A nanobody against a PqqD family protein from Microbacterium

A tryptophan stands out at the binding site on this Microbacterium PqqD family protein, at one end of a helical surface where leucines lie beside acidic side chains. The binder was a 117-residue nanobody (VHH). All structures and effects described here are model-based predictions, and none has been tested experimentally.

Target sequence: MSSRYAIAPEVAWVDGTDGGRAQSIAYIARLDTAQLFELKDAAWLIWVLLDEGIDTADALRTEVDTLDAVVDFGPDGIEGFLSALEQTGLLVAA

Starting nanobody: DVQLVESGGGVVQPGGSLRLSCVASGYPFRLLTFGWYRQAPGKEREKVAHIFITGSTNYADSAKGRFTISRDESKNTVYLQMNSLRPEDTAAYYCRALSITRLALYWGQGTLVTVSS

Here is the predicted structure of the unmutated complex.
Amino acid sequence: MSSRYAIAPEVAWVDGTDGGRAQSIAYIARLDTAQLFELKDAAWLIWVLLDEGIDTADALRTEVDTLDAVVDFGPDGIEGFLSALEQTGLLVAA
Amino acid sequence: DVQLVESGGGVVQPGGSLRLSCVASGYPFRLLTFGWYRQAPGKEREKVAHIFITGSTNYADSAKGRFTISRDESKNTVYLQMNSLRPEDTAAYYCRALSITRLALYWGQGTLVTVSS
Repeated sequence: MSSRYAIAPEVAWVDGTDGGRAQSIAYIARLDTAQLFELKDAAWLIWVLLDEGIDTADALRTEVDTLDAVVDFGPDGIEGFLSALEQTGLLVAA
Repeated sequence: DVQLVESGGGVVQPGGSLRLSCVASGYPFRLLTFGWYRQAPGKEREKVAHIFITGSTNYADSAKGRFTISRDESKNTVYLQMNSLRPEDTAAYYCRALSITRLALYWGQGTLVTVSS
């Protein structure tokens, strides 16, 4: 069973570079709860790719692996990270 | 560092076509993903289309069926073919590149598209 994700409709976010910062960071707000989040580095990368339209753990991993990039998502991997974002309400099942 | 230069914008009548180009330099082209964004006056910048390292693409609903993103590695160029243009497509169009290995985004300066009679 494959899981597809979308950024939740009540979420707003800005890229740090859009605010004139030269950092790989996403500033994210849940507008329904007023909760604020920061995603940096590898987390920022996955967030940007989700926003660009890649929507499964397998597709995200394939995109990164095609470049032979070393990106460490810890022991739970991309799937664990996506699940955590869903649990916080930043992603929804699509 | 990565430099993106857009071209191909202009004034066109409704129903017309334009092809935008984005030439990338300063980093290996094959290591970048690309997208086109647009910003109409008084509106927030919005996604139009993306092309990924794997060659897959994604389009905003407003662009599906009318716009096509493509890339040509031999020319270090990404294209946006825009057909059946409408007045609501009037905007500044920006090329964006993502380097997965550098964890960085890069923007071009934009090219203006005006669709009016």

Residues are numbered sequentially along each chain, not by an antibody scheme. In the starting model, the nanobody's CDR3 laid Leu98, Ile100, Leu103 and Leu105 over the target's Trp44 and nearby leucines, while its Arg96 formed a salt bridge with the target's Glu52. CDR2 covered the target's Glu52 to Ile54 and the helix carrying Glu63. This design was the first lead.

1. Variant L105F, scored against the target, showed a large predicted loss in affinity. Leu105 in CDR3 had packed against the target's Trp44, and with phenylalanine there the complex could not be modelled with confidence. A rigid ring may have fitted poorly against the tryptophan in this arrangement.

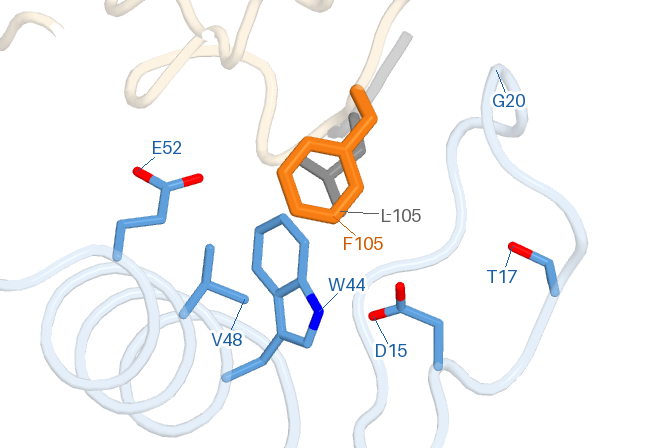
L105F near the target's Trp44, Val48 and Glu52, with the old side chain in gray, the new one in orange and target residues in blue. Here and below, any dashes link polar atoms that lie close in one sampled model; the text counts only contacts that most of the models share.

2. Predicted affinity for the T101E/L105F mutant went down. In CDR3, Thr101 had only grazed the target's Ala69, and Leu105 had rested on the target's Trp44. The drop was smaller than with L105F alone, but the pose was again unreliable, so no helpful contact could be assigned to the glutamate.

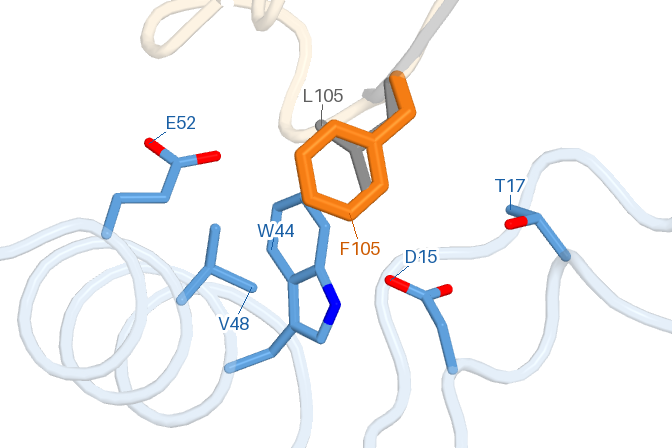
L105F beside the target's Trp44, Val48 and Glu52.

3. In the A104V mutant, the modelled interaction with the target was greatly weakened. Ala104 in CDR3 had made only glancing contact with the target's Trp44, and the mutant had no dependable pose. So light a contact did not explain the loss, although a branched valine might have disturbed the loop's shape.

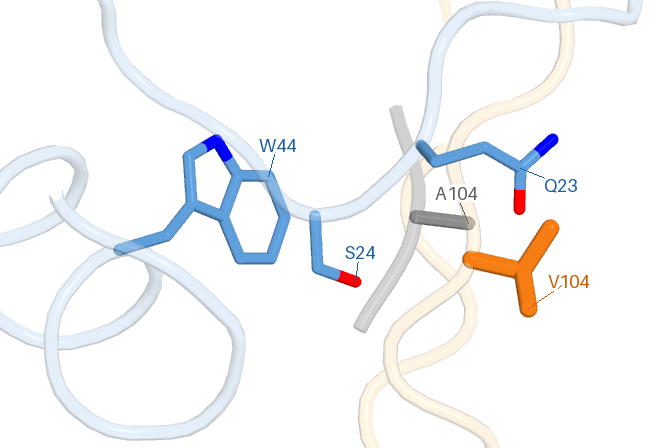
A104V with the target's Gln23, Ser24 and Trp44.

4. Under the T33I/L98R mutations, interaction with the target was predicted to be favoured. Leu98 in CDR3 had packed on the target's Trp44, Leu45 and Leu49. The pose shifted, and Arg98 formed salt bridges with the target's Asp15 and Glu52, hydrogen-bonded to Thr17 and packed on Val48 and Glu52. Arginine plausibly suited this spot because its long chain could cross nonpolar surface and bring a positive charge between the acids. In CDR1, Thr33 had brushed the target's Glu52 and Glu63, and Ile33 stayed similarly peripheral, near Leu49 and Glu52. The binder's His50 gained a hydrogen bond to the backbone of the target's Glu52, while its Ile53 stopped packing on Glu63. This comparison could not divide the credit between the mutations, and both were carried forward in the current lead.

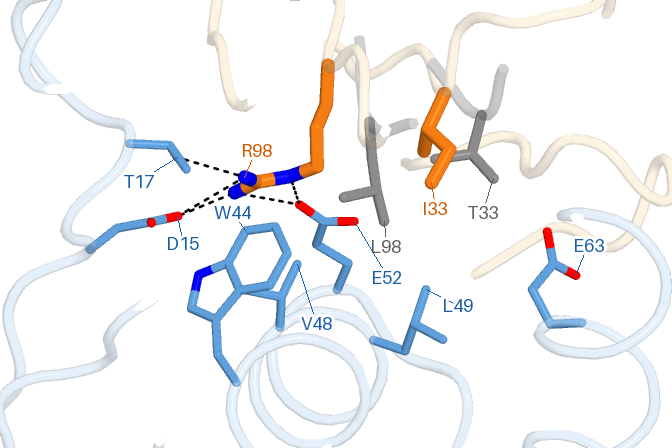
L98R and T33I among the target's Asp15, Thr17, Val48, Leu49 and Glu52.

5. Relative to the current lead, F52N/T54R was predicted to bind far worse. In CDR2, Phe52 had covered the target's Leu49, Glu52, Gly53, Ile54 and Glu63, while Thr54 had hydrogen-bonded to Glu63 and packed along its helix. No trustworthy pose emerged. Losing the broad aromatic surface or crowding the helix with arginine could each have been responsible.

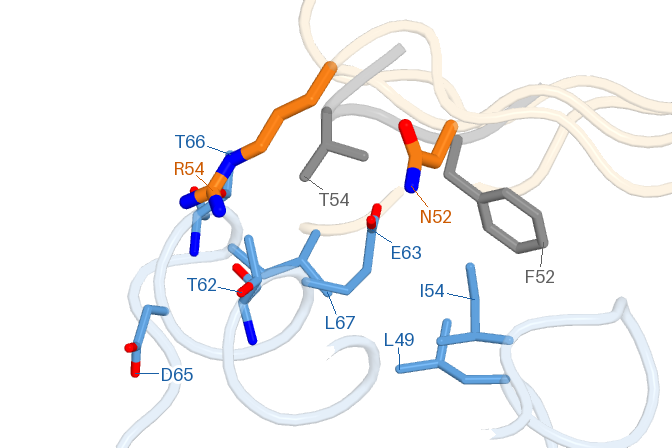
F52N and T54R, laid onto the earlier design's pose, near the target's Leu49, Ile54, Thr62, Glu63 and Thr66.

6. Variant I53H came out with a large loss in computed affinity. Ile53 in CDR2 had packed on the target's Leu67 and hydrogen-bonded through its own backbone to Glu63. The mutant could not be placed reliably, and a polar imidazole was perhaps a poor partner for that leucine.

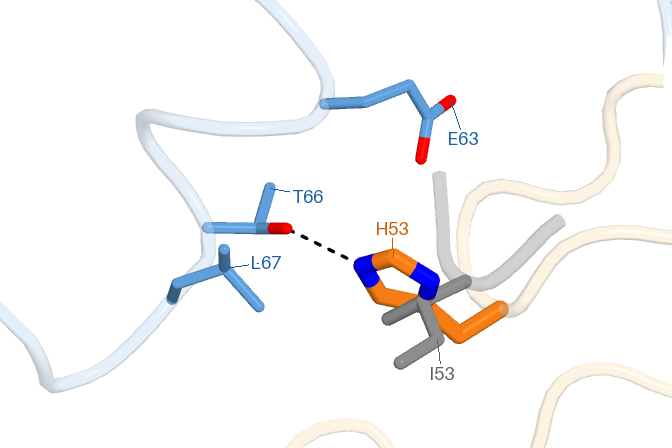
I53H facing the target's Glu63, Thr66 and Leu67.

7. Predicted affinity for the S56D/R96N mutant fell sharply. Ser56 in CDR2 had scarcely reached the target's Ile54, whereas Arg96 in CDR3 had formed a salt bridge with Glu52. The resulting pose was uncertain. Together the mutations removed a positive charge and added a negative one near an acidic surface, and either could have hurt.

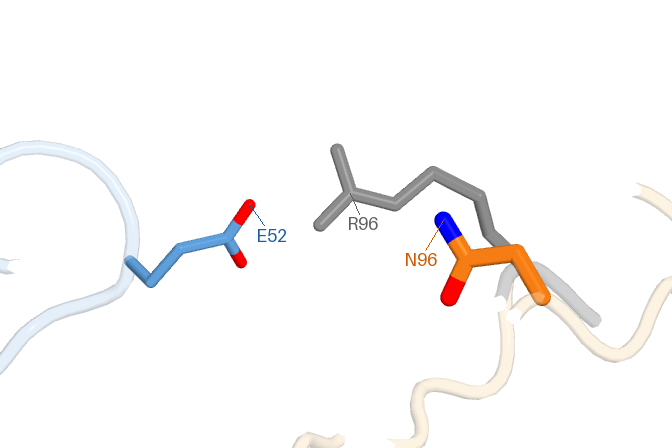
R96N opposite the target's Glu52.

8. In the L105F mutant of the current lead, the modelled interaction was greatly weakened. In the shifted pose, the binder's Leu105 had packed on the target's Asp18 instead of Trp44. Phenylalanine still gave no reliable complex, so crowding against the tryptophan could not be a general explanation.

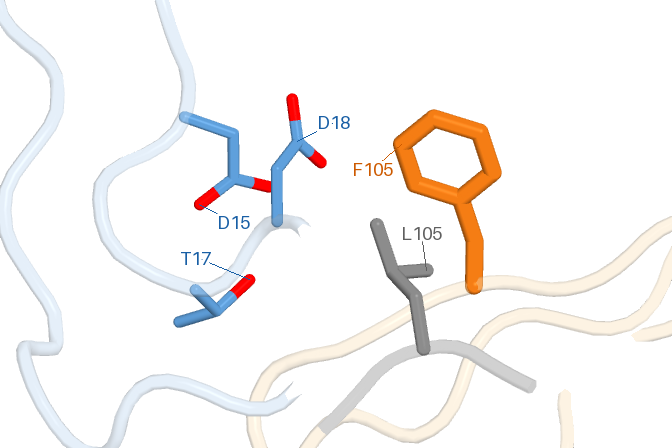
L105F alongside the target's Asp15, Thr17 and Asp18.

9. With I53L, the computed interaction with the target was favoured. Like the isoleucine before it, Leu53 in CDR2 had a backbone hydrogen bond to the target's Glu63 and touched Leu67, but it also packed on Glu63 and Thr66. The binder's Thr54 regained a backbone hydrogen bond to Glu63 and lost contact with Thr66, and its Phe52 came away from the target's Leu49. Moving the branch point outward may have let an equally hydrophobic side chain settle better against the helix. The mutation was kept in the current lead.

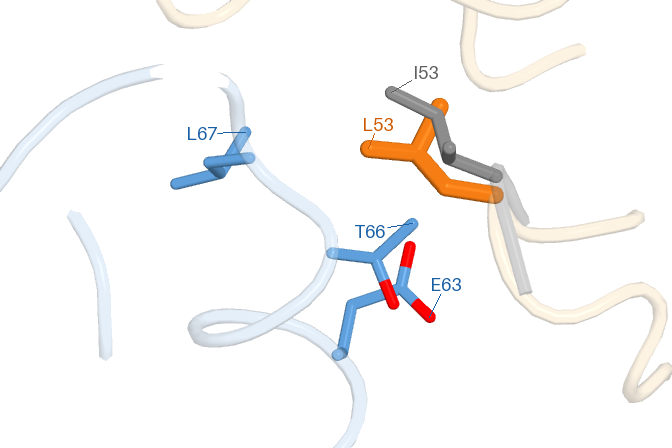
I53L against the target's Glu63, Thr66 and Leu67.

10. Compared with the current lead, the R98L reversion was expected to bind much more weakly. The binder lost the links from Arg98 to the target's Asp15, Thr17 and Glu52, and Leu98 returned to Trp44, Leu45 and Leu49. The pose shifted, restoring the binder's Leu105 to Trp44 but breaking the salt bridge from framework Lys47 to the target's Asp51 and the hydrogen bond from His50 to Glu52. Because Ile33 was still present, this mutant isolated the value of Arg98, which appeared to anchor the whole orientation.

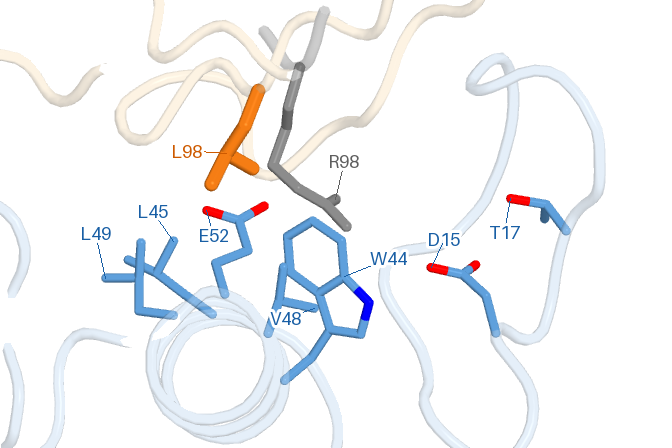
R98L with the target's Asp15, Thr17, Trp44, Leu45, Leu49 and Glu52.

11. Scored against the target, variant R96Q showed a large predicted loss in affinity. Arg96 in CDR3 had paired with the target's Glu52, and its replacement left no convincing pose. Glutamine can donate hydrogen bonds but is shorter and uncharged, which suggested that this position needed arginine's charge or reach. That reading also fitted the earlier mutant containing R96N.

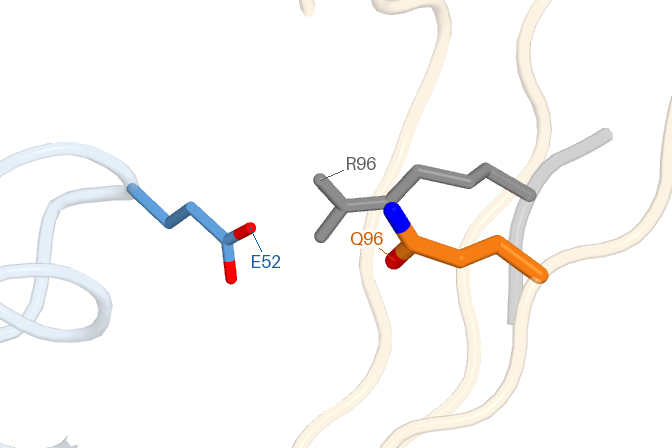
R96Q next to the target's Glu52.

12. Predicted affinity for the T101P mutant dropped steeply. Thr101 in CDR3 had been only in marginal contact with the target's Ala69, yet the mutant had no secure placement. The contacts offered little explanation, though proline restricts the backbone and may have distorted the loop.

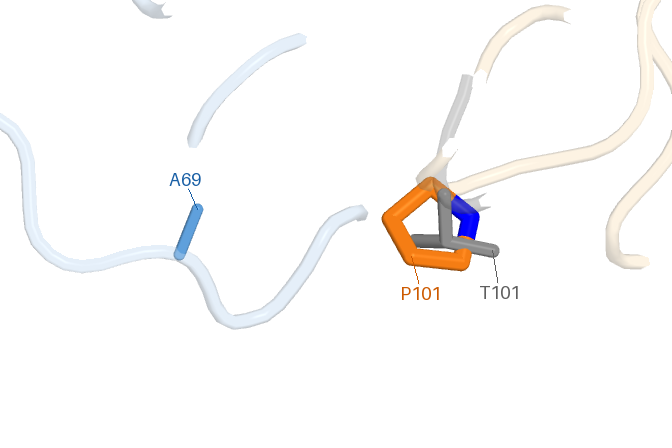
T101P near the target's Ala69.

13. In the N58T mutant, the modelled interaction was strengthened. Asn58 in CDR2 had hydrogen-bonded to the backbone of the target's Gly53. Thr58 still packed on that glycine but bonded to the backbone of Glu52 instead. Elsewhere in the binder, Ser56 gained a hydrogen bond to the target's Glu63, Phe52 regained Leu49 while leaving Gly53, and Thr54 regained Thr66. Leu53 lost its hydrogen bond and packing with Glu63. The shorter side chain seemed to reseat CDR2 to net advantage, and this mutant became the current lead.

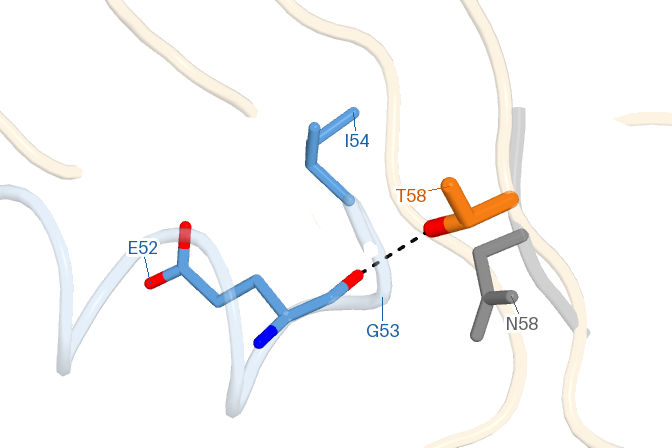
N58T beside the target's Glu52, Gly53 and Ile54.

14. Under the H50N/L103E mutations, interaction was predicted to be strongly disfavoured. His50 in CDR2 had packed on the target's Glu52 and bonded to its backbone, and Leu103 in CDR3 had lain against the target's Thr17, Ala22, Ser24 and Trp44. The complex could not be modelled reliably. Asparagine may have lacked the reach of histidine, or a charge may have been costly beside the tryptophan, but the effects were not separated.

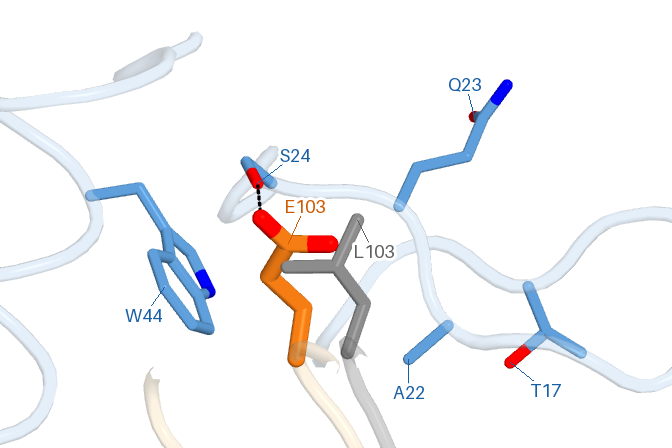
L103E among the target's Thr17, Ala22, Ser24 and Trp44.

15. Relative to the current lead, L105F was predicted to bind about the same. The binder's Leu105 had touched the target's Asp18, and Phe105 reached both Asp15 and Asp18. The extra contact brought no clear benefit, so leucine stayed. Tolerance of the ring apparently depended on the rest of the binder, for reasons the contacts did not reveal.

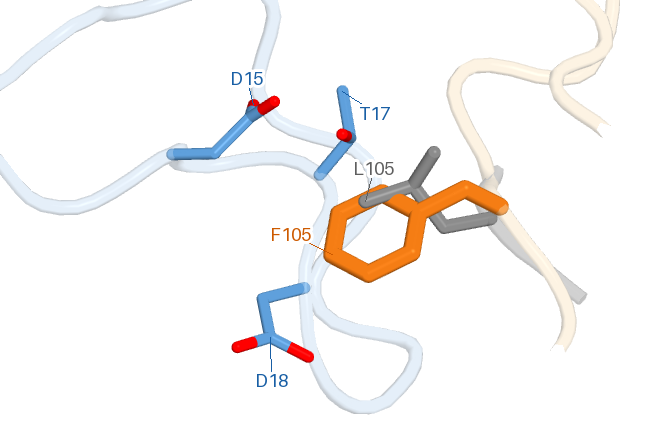
L105F by the target's Asp15, Thr17 and Asp18.

16. Variant T58V/R98L registered a large loss in computed affinity. Val58 in CDR2 still packed on the target's Gly53 but lacked threonine's hydroxyl for bonding to the Glu52 backbone. Leu98 in CDR3 again exchanged arginine's polar contacts for packing on the target's Trp44, Leu45 and Leu49, and the pose shifted. R98L alone had already caused a large drop, so the cost of the valine remained unknown.

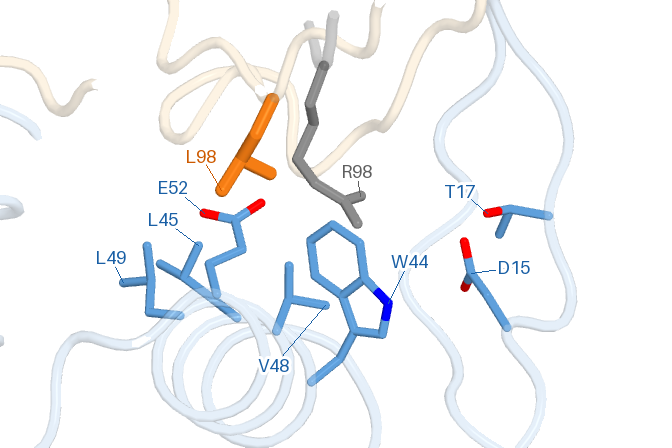
R98L amid the target's Asp15, Thr17, Trp44, Leu45, Leu49 and Glu52.

17. Predicted affinity for the L53Y mutant went down. Leu53 in CDR2 had by then only skimmed the target's Glu63, Thr66 and Leu67, whereas Tyr53 packed on Leu67. Closer contact thus did not give a better design. Taken with the histidine result, this suggested that the position suited an aliphatic side chain better than a polar ring.

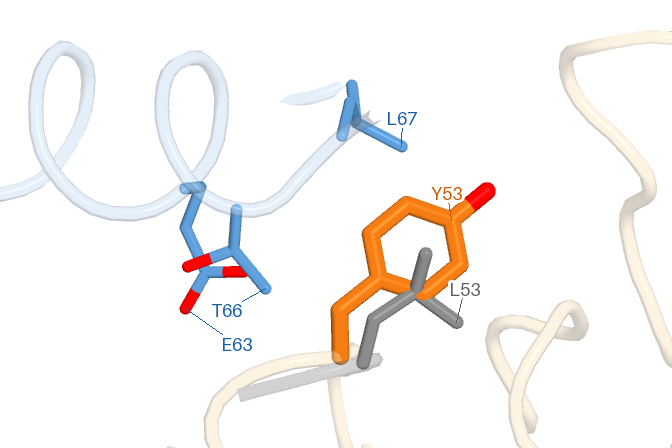
L53Y at the target's Glu63, Thr66 and Leu67.

The best design overall was mutant 13, carrying T33I, I53L, N58T and L98R. It was predicted to bind far better than the starting nanobody, and its interface was modelled with confidence.

Final nanobody: DVQLVESGGGVVQPGGSLRLSCVASGYPFRLLIFGWYRQAPGKEREKVAHIFLTGSTTYADSAKGRFTISRDESKNTVYLQMNSLRPEDTAAYYCRARSITRLALYWGQGTLVTVSS

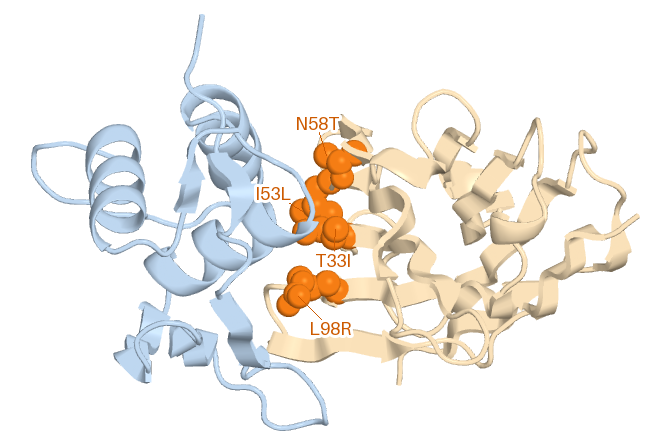
The whole final complex, with the target in pale blue, the binder in pale orange and the side chains that differ from the start as orange spheres.

The predictions favoured a binder that met this target's acids with long, positive side chains. The clearest cases were Arg98, spanning the target's Asp15 and Glu52, and Arg96, also paired with Glu52. Framework Lys47 added a salt bridge to the target's Asp51. In CDR2, the favoured design used His50 and Thr58 to bond to the target's Glu52 backbone, the small hydroxyl residues Thr54 and Ser56 to engage Glu63, and aromatic Phe52 to cover Leu49 and Ile54. Leucine was the preferred residue tried at binder position 53. Hydrophobic Ile100 and Leu103 covered the target's Trp44, although these residues, like most of those in CDR2, were never varied alone.

The predictions argued against neutral replacements for either arginine, polar rings at binder position 53, proline at 101 and, in the starting pose, valine at 104. Phenylalanine at 105 was at best neutral. Every mutant that added an acidic residue also fared worse, though each carried a second mutation.